# Sequence changes in a nanobody against a UPF0033 domain-containing protein

The target is a UPF0033 domain-containing protein from Aeromonas, and the sequence shown may be a single domain of it.

Target sequence: MERVDLRALRCPEPLIRVKLWLREAATGETRELLLSDPGSRRDIPRYLTRMGHHWETCEESADHLHLRVQVCHKELL

Starting nanobody, numbered sequentially from its first residue: QVQLVESGGGLVQAGGSLRLSCAASRRTFSDYTMAWFRQAPGKEREFVAKINGSDGRTTYGDSVKGRFTISRDNAEYLVYLQMDSLKPEDTAVYYCAADAMPYGYDLPESYDYWGQGTQVTVSS

Here is the predicted structure of the unmutated complex.
């Protein structure tokens, strides 16, 4: 499973990189994300949910968020 | 599927006005951020205007501020770009775009859905 460290990046760059990955990824593909920017920590899970992807928290602290993401492409509203 | 269809482009004299429309296919677009971008030949796609889904706040590119107005009609699934005081440098293909996030950015890469574009040509 690929782990992508986005902690050095600020909003909106982490979300954009996630969007670019998701546009090319196949359903079932997985990736772990490391995030620190507060905007990105709020927005990336929200975006994943809105687009129908699965995600879970592996670890969370005041300073970072570690997510596991599984791509699930489905028809969007 | 999400589909965006632009209309209202054409040829107009400098100093004139034109109104572009963008029809969206789904009612859920009321909380998406909607935007207009434009692209002239040989140039990168440029941010023109956006209207946030969350609070309806508008943001404009520096080159169009004060001349262009973005608005939306959520009941009819329409987004408009009113373009006044047009200049030859406004000549471009104009694209409607949608970001699934209620707070959008001025970067093309952040937008999830795009229309096919409508040509605007401003003659001197």
């Amino acid at each position: 499973m690929e782990r992508v460290d986005l902690r050095a990046l600020r909003c909106p760059e982490p979300l954009i990189r996630v969007k670019l990955w998701l546009r090319e990824a196949a359903t079932g593909e997985t990736r772990e994300l490391l995030l620190s920017d507060p905007g990105s920590r709020r927005d990336i899970p929200r975006y994943l949910t809105r687009m129908g992807h699965h995600w879970e928290t592996c670890e969370e602290s005041a300073d970072h968020l570690h997510l596991r993401v599984q791509v699930c492409h489905k028809e969007l509203l | 599927q999400v589909q965006l269809v632009e209309s209202g482009g054409g040829l107009v004299q400098a100093g004139g006005s034109l109104r572009l429309s963008c029809a969206a296919s789904r009612r859920t677009f009321s909380d998406y951020t909607m935007a207009w971008f434009r692209q002239a030949p040989g140039k990168e796609r440029e941010f023109v205007a956006k209207i946030n889904g969350s609070d309806g706040r508008t943001t404009y590119g520096d080159s169009v501020k004060g001349r262009f107005t973005i608005s939306r009609d959520n009941a009819e699934y329409l987004v408009y770009l009113q373009m006044d005081s047009l200049k030859p440098e406004d000549t471009a293909v104009y694209y409607c775009a949608a970001d699934a996030m209620p707070y959008g950015y001025d970067l093309p890469e952040s937008y999830d859905y795009w229309g096919q574009g409508t040509q605007v040509t401003v003659s001197s």

Every structure and every binding outcome described here is computed, not measured at the bench.

## 1. T28V + A100E + D112Q

This variant combines T28V in CDR1 with A100E and D112Q in CDR3, and it is predicted to bind far worse than the starting design. In the starting design, T28 makes no steady contact with the target, while the backbone of A100 hydrogen-bonds to target R50. D112 does much more: it forms salt bridges with target K19 and R23, hydrogen-bonds to target Y47 and packs against that ring. The model finds no reliable placement for the variant, so its new contacts cannot be read. Glutamine is neutral, so losing the charge opposite K19 and R23 may contribute, but the three changes are not separated. The starting design remains the working design.

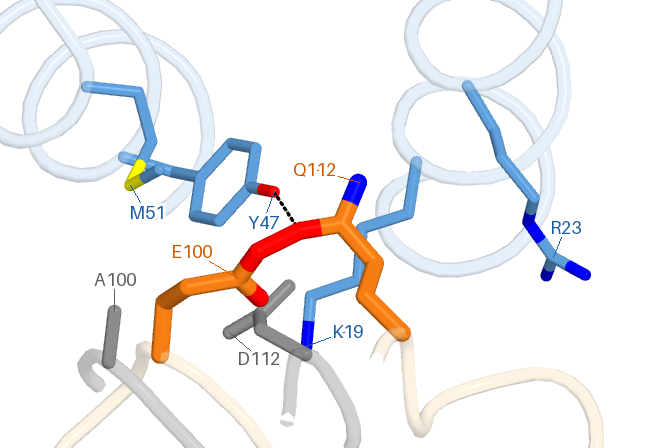
Close-up of D112Q and A100E near target residues K19, R23, Y47 and M51, with the old side chains in gray, the new ones in orange and the target's residues in blue. Each close-up shows one of several predicted models, with close polar atoms joined by dashes; the discussion ignores those that don't recur across predictions.

## 2. Y32S + Y111N + D112M

Here Y32S in CDR1 joins Y111N and D112M in CDR3, and the model again expects much weaker binding. Before the changes, Y32 lies against target R50, the backbone of Y111 hydrogen-bonds to target R23, and D112 holds its charged contacts with K19 and R23. None of these can be followed into the variant, whose position on the target is not predicted with confidence. Methionine has no charge to offer the two basic residues, which is a plausible part of the loss, though the other two changes may share in it. The working design is unchanged.

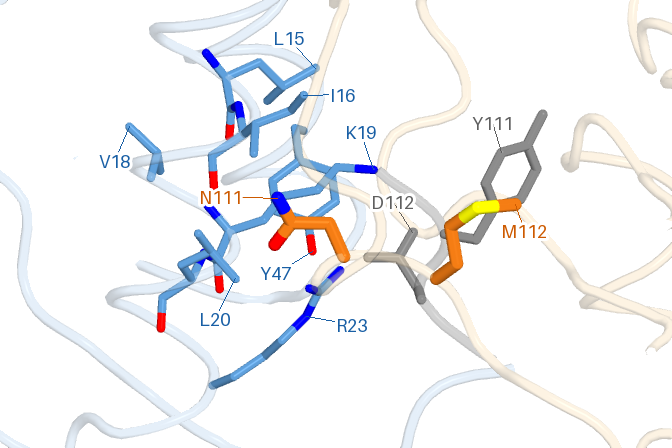
Close-up of D112M and Y111N, with the variant laid onto the earlier design's pose, near target residues L15, I16, V18, K19, L20, R23 and Y47.

## 3. L107M

The single change L107M, in CDR3, is predicted to improve binding. L107 sits near target P12 and I16 but touches them only lightly. M107 packs more firmly on I16, a greasy residue on a target helix, and the neighboring binder residue E109 now also packs on target L20. Methionine keeps the nonpolar character of leucine in a longer, more flexible side chain, which probably suits this surface. L107M is carried forward in the working design.

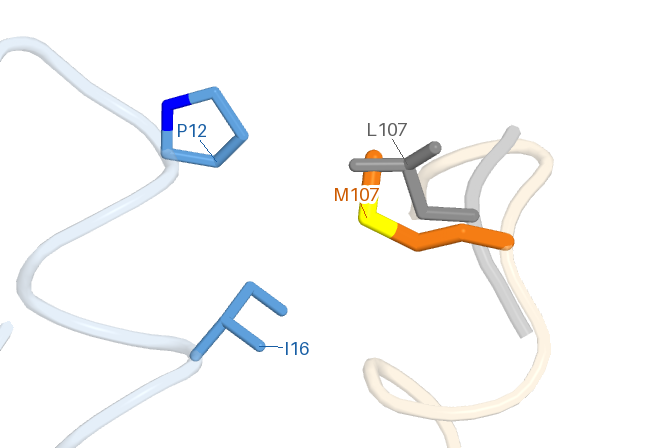
Close-up of L107M near target residues P12 and I16.

## 4. F29W

F29W, a single change in CDR1, leaves predicted binding about where it was. F29 makes no steady contact with the target, and neither does W29. The one recorded difference lies elsewhere, where binder residue A100 now packs on target Y47. Exchanging one aromatic side chain for a larger one seems to matter little when neither reaches the target. The working design keeps F29.

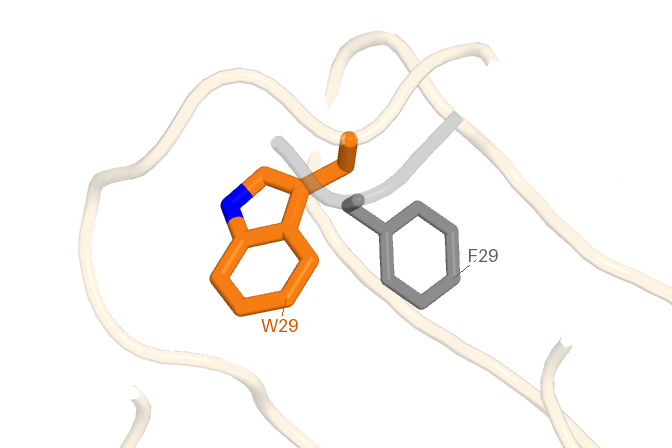
Close-up of F29W, with no target residue close enough to be drawn.

## 5. P102K + Y105W + Y113H

Three CDR3 changes, P102K, Y105W and Y113H, come together in a variant that is much less likely to bind, by the model. P102 lightly touches target R46 and R50, and K102 loses even that. W105 keeps the packing of Y105 on target P12 and adds C11, while H113 gives up a faint contact with target M51. A positive lysine facing two arginines is a poor match of charge and may help explain the drop. The effects of the three changes cannot be told apart, however, and the extra packing by W105 does not rescue the variant. None is kept.

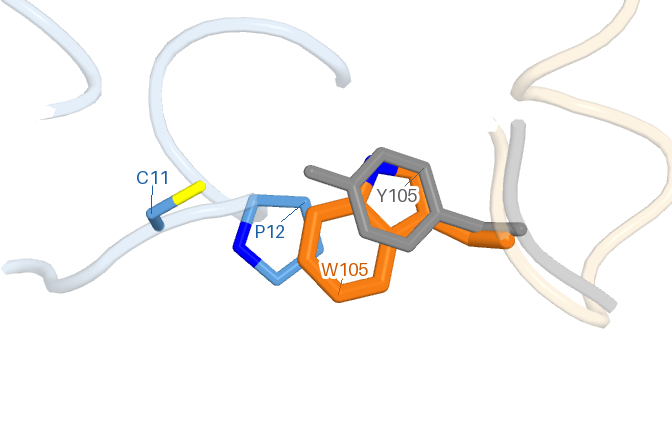
Close-up of Y105W near target residues C11 and P12.

## 6. A100L

A100L, made alone in CDR3, is predicted to impair binding. The backbone hydrogen bond from position 100 to target R50 survives, and L100 even adds packing on R50 and M51. By contacts alone the variant should look stronger, so the list does not explain the result. One possibility is that the bulkier side chain costs more in fit than its new packing returns. The working design retains A100.

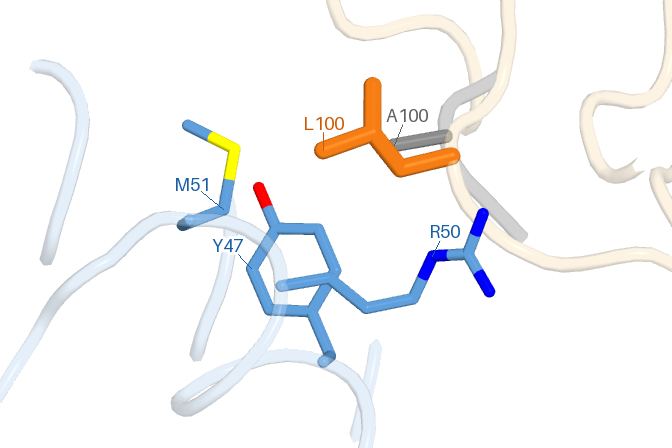
Close-up of A100L near target residues Y47, R50 and M51.

## 7. F29W + Y32Q + P102E

This variant brings F29W and Y32Q in CDR1 together with P102E in CDR3, and it is predicted to improve binding. W29 now packs on target R50, while Q32 gives up the light touch that Y32 had on the same residue. E102 replaces proline's weak contacts with salt bridges to target R46 and R50, and A100 also packs on target Y47. The negative charge of E102 beside two arginines is the likeliest source of the gain. That remains an inference, because the changes are tested together, although F29W alone made little difference earlier. All three enter the working design.

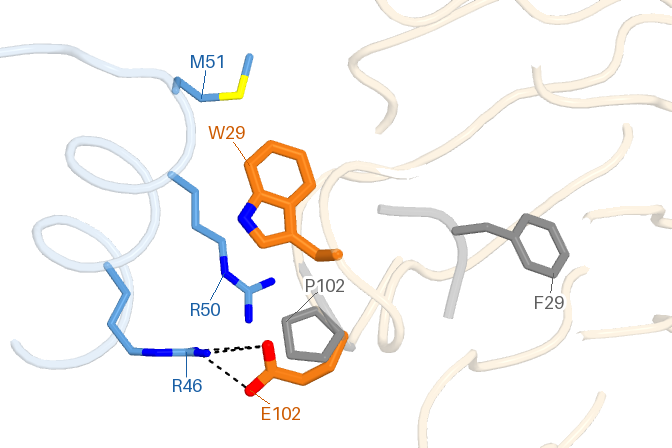
Close-up of P102E and F29W near target residues R46, R50 and M51.

## 8. W29F + E102F + S110I

W29F in CDR1 is combined with E102F and S110I in CDR3, and predicted binding falls sharply. F29 still packs on target R50, so that contact is not what is missing. F102 loses both salt bridges and merely grazes R46. I110 keeps the backbone hydrogen bond to target K19 and adds packing on L15 and K19, yet the variant fares badly. Loss of the negative charge at position 102 fits the result, but a harmful effect of I110 cannot be excluded. The working design stays with W29, E102 and S110.

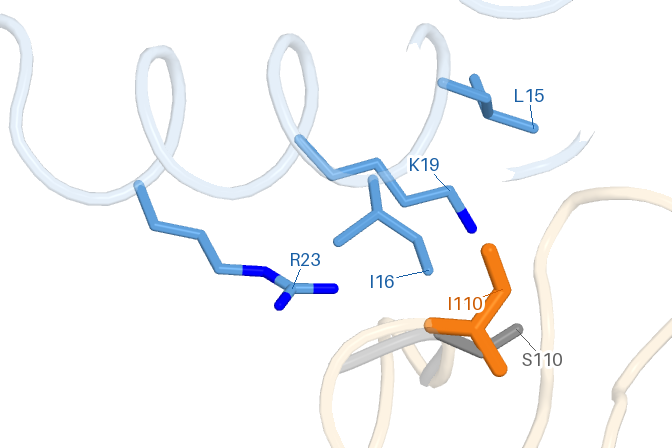
Close-up of S110I near target residues L15, I16, K19 and R23.

## 9. D31F + D99F + Y111P

D31F in CDR1 appears with D99F and Y111P in CDR3, and the variant is far less likely to bind, by the model. In the working design, D31 forms a salt bridge with target R50, D99 forms one with target K19, and the backbone of Y111 hydrogen-bonds to target R23. No trustworthy arrangement of the variant on the target emerges. Two negative charges that face basic residues are replaced by neutral rings, which may account for much of the loss, though Y111P could also contribute. The working design is not altered.

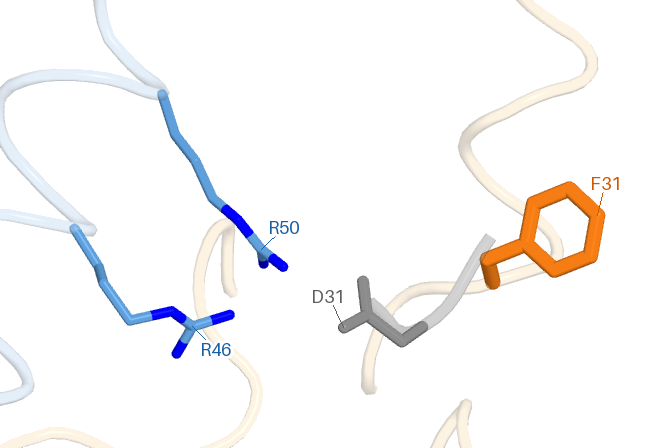
Close-up of D31F, with the variant laid onto the earlier design's pose, near target residues R46 and R50.

## 10. Y111H

Y111H, a lone change in CDR3, is predicted to impair binding. The backbone hydrogen bond from position 111 to target R23 is still present. Around it, M107 gains packing on target P12, but W29 no longer packs on R50 and E109 no longer packs on L20. These scattered losses may be part of the answer, although the direct contact of residue 111 does not explain why histidine is less favorable. Y111 remains in the working design.

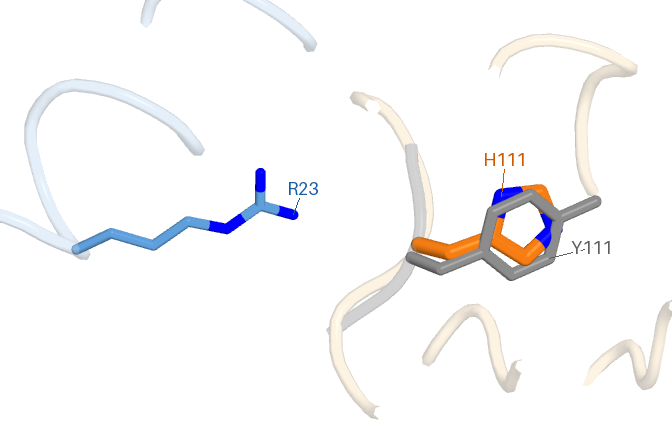
Close-up of Y111H near target residue R23.

## 11. Y103F

Y103F, in CDR3, is predicted to improve binding. Y103 has no steady contact with the target, whereas F103 packs on L15 and D43, which lie on target helices. The change removes a hydroxyl group and keeps the ring, so a less polar side chain may settle more readily against L15. Y103F is carried into the working design.

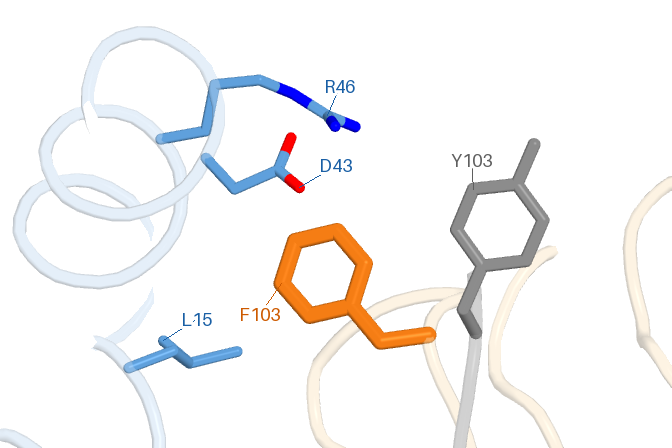
Close-up of Y103F near target residues L15, D43 and R46.

## 12. D99W

D99W, another single change in CDR3, is predicted to weaken binding greatly. The salt bridge from D99 to target K19 disappears, and W99 packs on L15 and Y47 instead. Elsewhere E102 gains a salt bridge with R50 and Y105 gains packing on C11, but M101 loses its packing on R50, F103 on L15 and E109 on L20. A large neutral ring evidently does not replace the negative charge facing K19, at least in this prediction. D99 is retained.

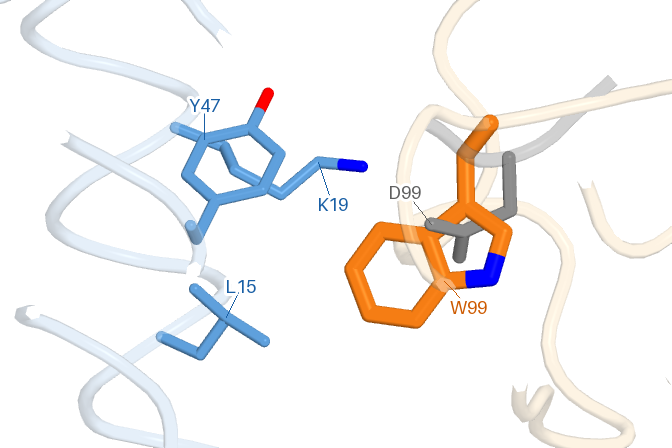
Close-up of D99W near target residues L15, K19 and Y47.

## 13. M101R + Y105W + D112N

M101R, Y105W and D112N, all in CDR3, together give a variant predicted to bind much more poorly. M101 packs on target R46, Y47 and R50, Y105 packs on P12, and D112 makes its salt bridges with K19 and R23. The model cannot place the variant with any certainty, so the fate of these contacts is unknown. Both M101R and D112N make the binder less negative where the target is basic, a likely handicap, but the three effects remain mixed. The working design stands.

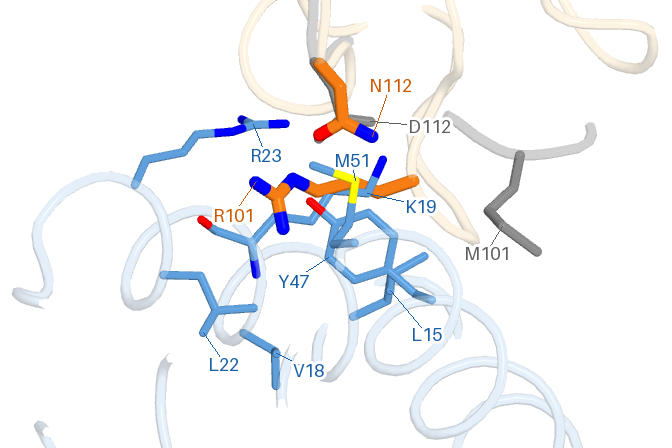
Close-up of D112N and M101R, with the variant laid onto the earlier design's pose, near target residues L15, V18, K19, L22, R23, Y47 and M51.

## 14. D112S

D112S tests position 112 by itself, and the predicted loss of binding is large. The salt bridges with target K19 and R23 vanish, as do the hydrogen bond to Y47 and the packing on it. S112 only skims R23, Y47 and M51. M101 gains packing on D43 but loses it on R50, and F103 loses L15. Serine is small and uncharged, so it probably cannot stand in for the aspartate between two basic residues. D112 stays in place.

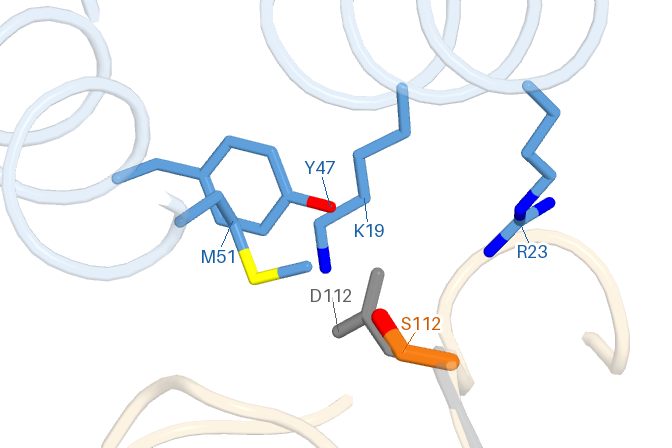
Close-up of D112S near target residues K19, R23, Y47 and M51.

## 15. D99E

D99E keeps the negative charge in CDR3 on a side chain one carbon longer, and the variant is nonetheless predicted to bind far worse. E99 has no steady contact with the target, so the salt bridge to K19 is gone. F103 gains packing on K19 and Y47, while E102 loses its salt bridge with R46 and E109 its packing on L20. The length of the side chain, and not only its charge, therefore seems to matter here. The working design keeps aspartate.

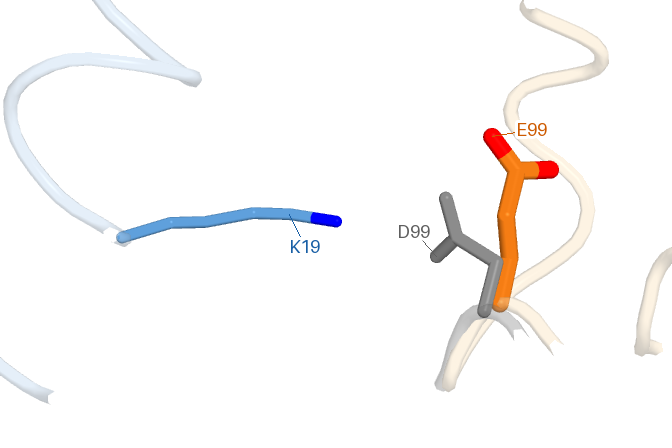
Close-up of D99E near target residue K19.

## 16. D99G

With D99G as its only change, the variant is predicted to lose a great deal of binding. Glycine has no side chain to carry the charge that D99 presents to target K19. The model does not return a dependable pose, so other contacts cannot be compared. Loss of that charge is the simplest reading, though glycine's added flexibility in the loop could also play a part. D99 remains.

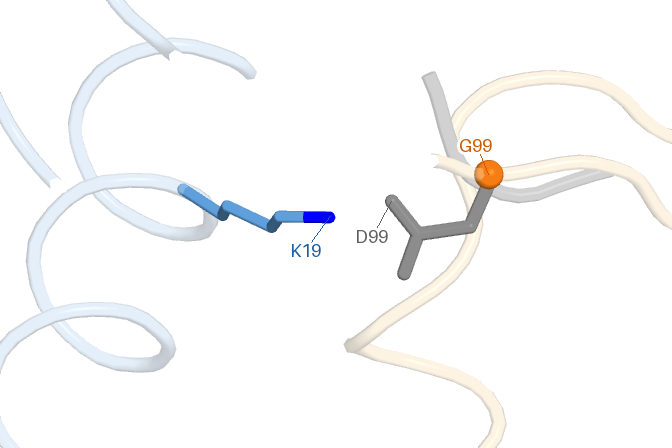
Close-up of D99G, with the variant laid onto the earlier design's pose, near target residue K19.

## 17. Y111F

Y111F removes a single hydroxyl group in CDR3, and the model expects far weaker binding. The backbone of F111 still hydrogen-bonds to target R23, just as that of Y111 does. No other change in contact is recorded, so the contacts leave the size of the drop unexplained. The tyrosine hydroxyl may matter in some way that the contacts do not capture. Y111 is kept.

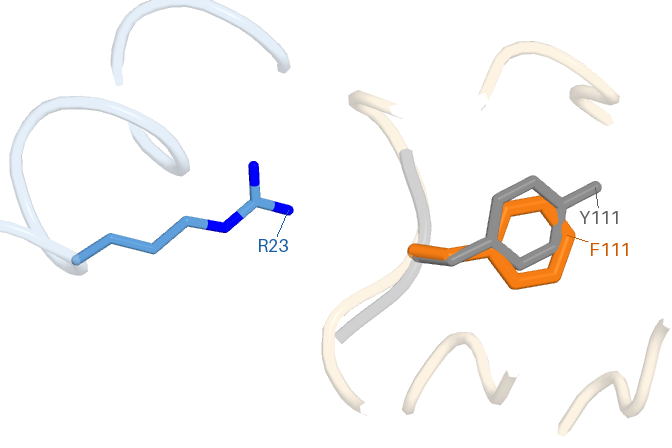
Close-up of Y111F near target residue R23.

## 18. D31N + A100V + D112S

D31N in CDR1 accompanies A100V and D112S in CDR3, and the combination is predicted to be much worse than the working design. D31 and D112 lose their charges, and with them the basis of their salt bridges to target R50 and to K19 and R23. A100, which packs on Y47 and hydrogen-bonds to R50 through its backbone, becomes bulkier. The variant's pose is too uncertain to interpret. D112S alone was already strongly unfavorable, so it could account for much of the loss, and the shares of D31N and A100V stay unknown. Nothing is carried forward.

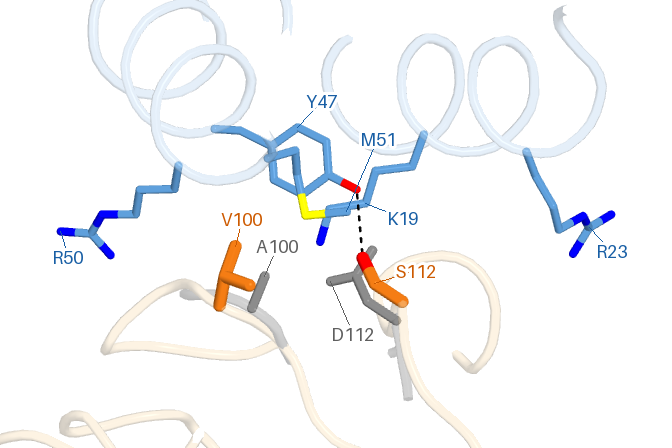
Close-up of A100V and D112S near target residues K19, R23, Y47, R50 and M51.

## 19. D112W

D112W places a large aromatic side chain at position 112 in CDR3, and predicted binding again drops steeply. D112 links target K19 and R23 through salt bridges and also engages Y47. No settled pose is predicted for W112, so any replacement contacts remain unknown. Tryptophan could in principle stack on Y47, but it has no negative charge for the two basic residues, which probably counts against it. The working design keeps D112.

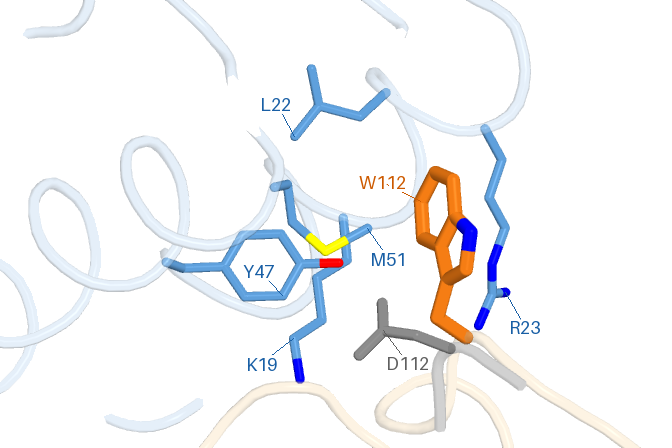
Close-up of D112W near target residues K19, L22, R23, Y47 and M51.

## The final design

The best design overall is the working design that has stood since Y103F. It differs from the start by F29W, Y32Q, P102E, Y103F and L107M, and it is predicted to bind far better than the starting nanobody.

Final sequence: QVQLVESGGGLVQAGGSLRLSCAASRRTWSDQTMAWFRQAPGKEREFVAKINGSDGRTTYGDSVKGRFTISRDNAEYLVYLQMDSLKPEDTAVYYCAADAMEFGYDMPESYDYWGQGTQVTVSS

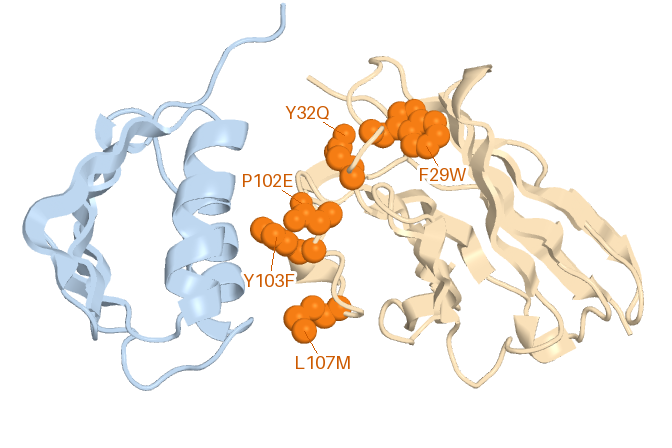
The whole final complex, with the target in pale blue, the binder in pale orange and the side chains that differ from the start as orange spheres.

## What this target wants from a binder

The predictions favor a binder that sets negative charges against the target's basic helical surface. D112, facing K19 and R23, and D99, facing K19, are the firmest requirements. Every replacement tried at either position is strongly unfavorable, including single changes at both, and at position 99 even glutamate fails. D31, opposite R50, probably belongs to the same pattern, but it is changed only alongside other residues. Glutamate at position 102 suits R46 and R50, whereas lysine and phenylalanine there appear only in poor variants, all of them combinations.

Between these charges, the predictions favor modest nonpolar contacts: methionine at 107 against I16 and phenylalanine at 103 against L15. Position 100 is best left as alanine, since leucine alone is unfavorable and the larger valine and glutamate occur only in failing combinations. Tyrosine at 111 is also worth keeping. Histidine and phenylalanine both impair predicted binding there even though the backbone hydrogen bond to R23 persists, for reasons the contacts do not show.

What to avoid is trading an acidic residue for bulk, or placing positive charge near R46 and R50. Added packing is no guarantee of a better prediction, as A100L and D99W both show.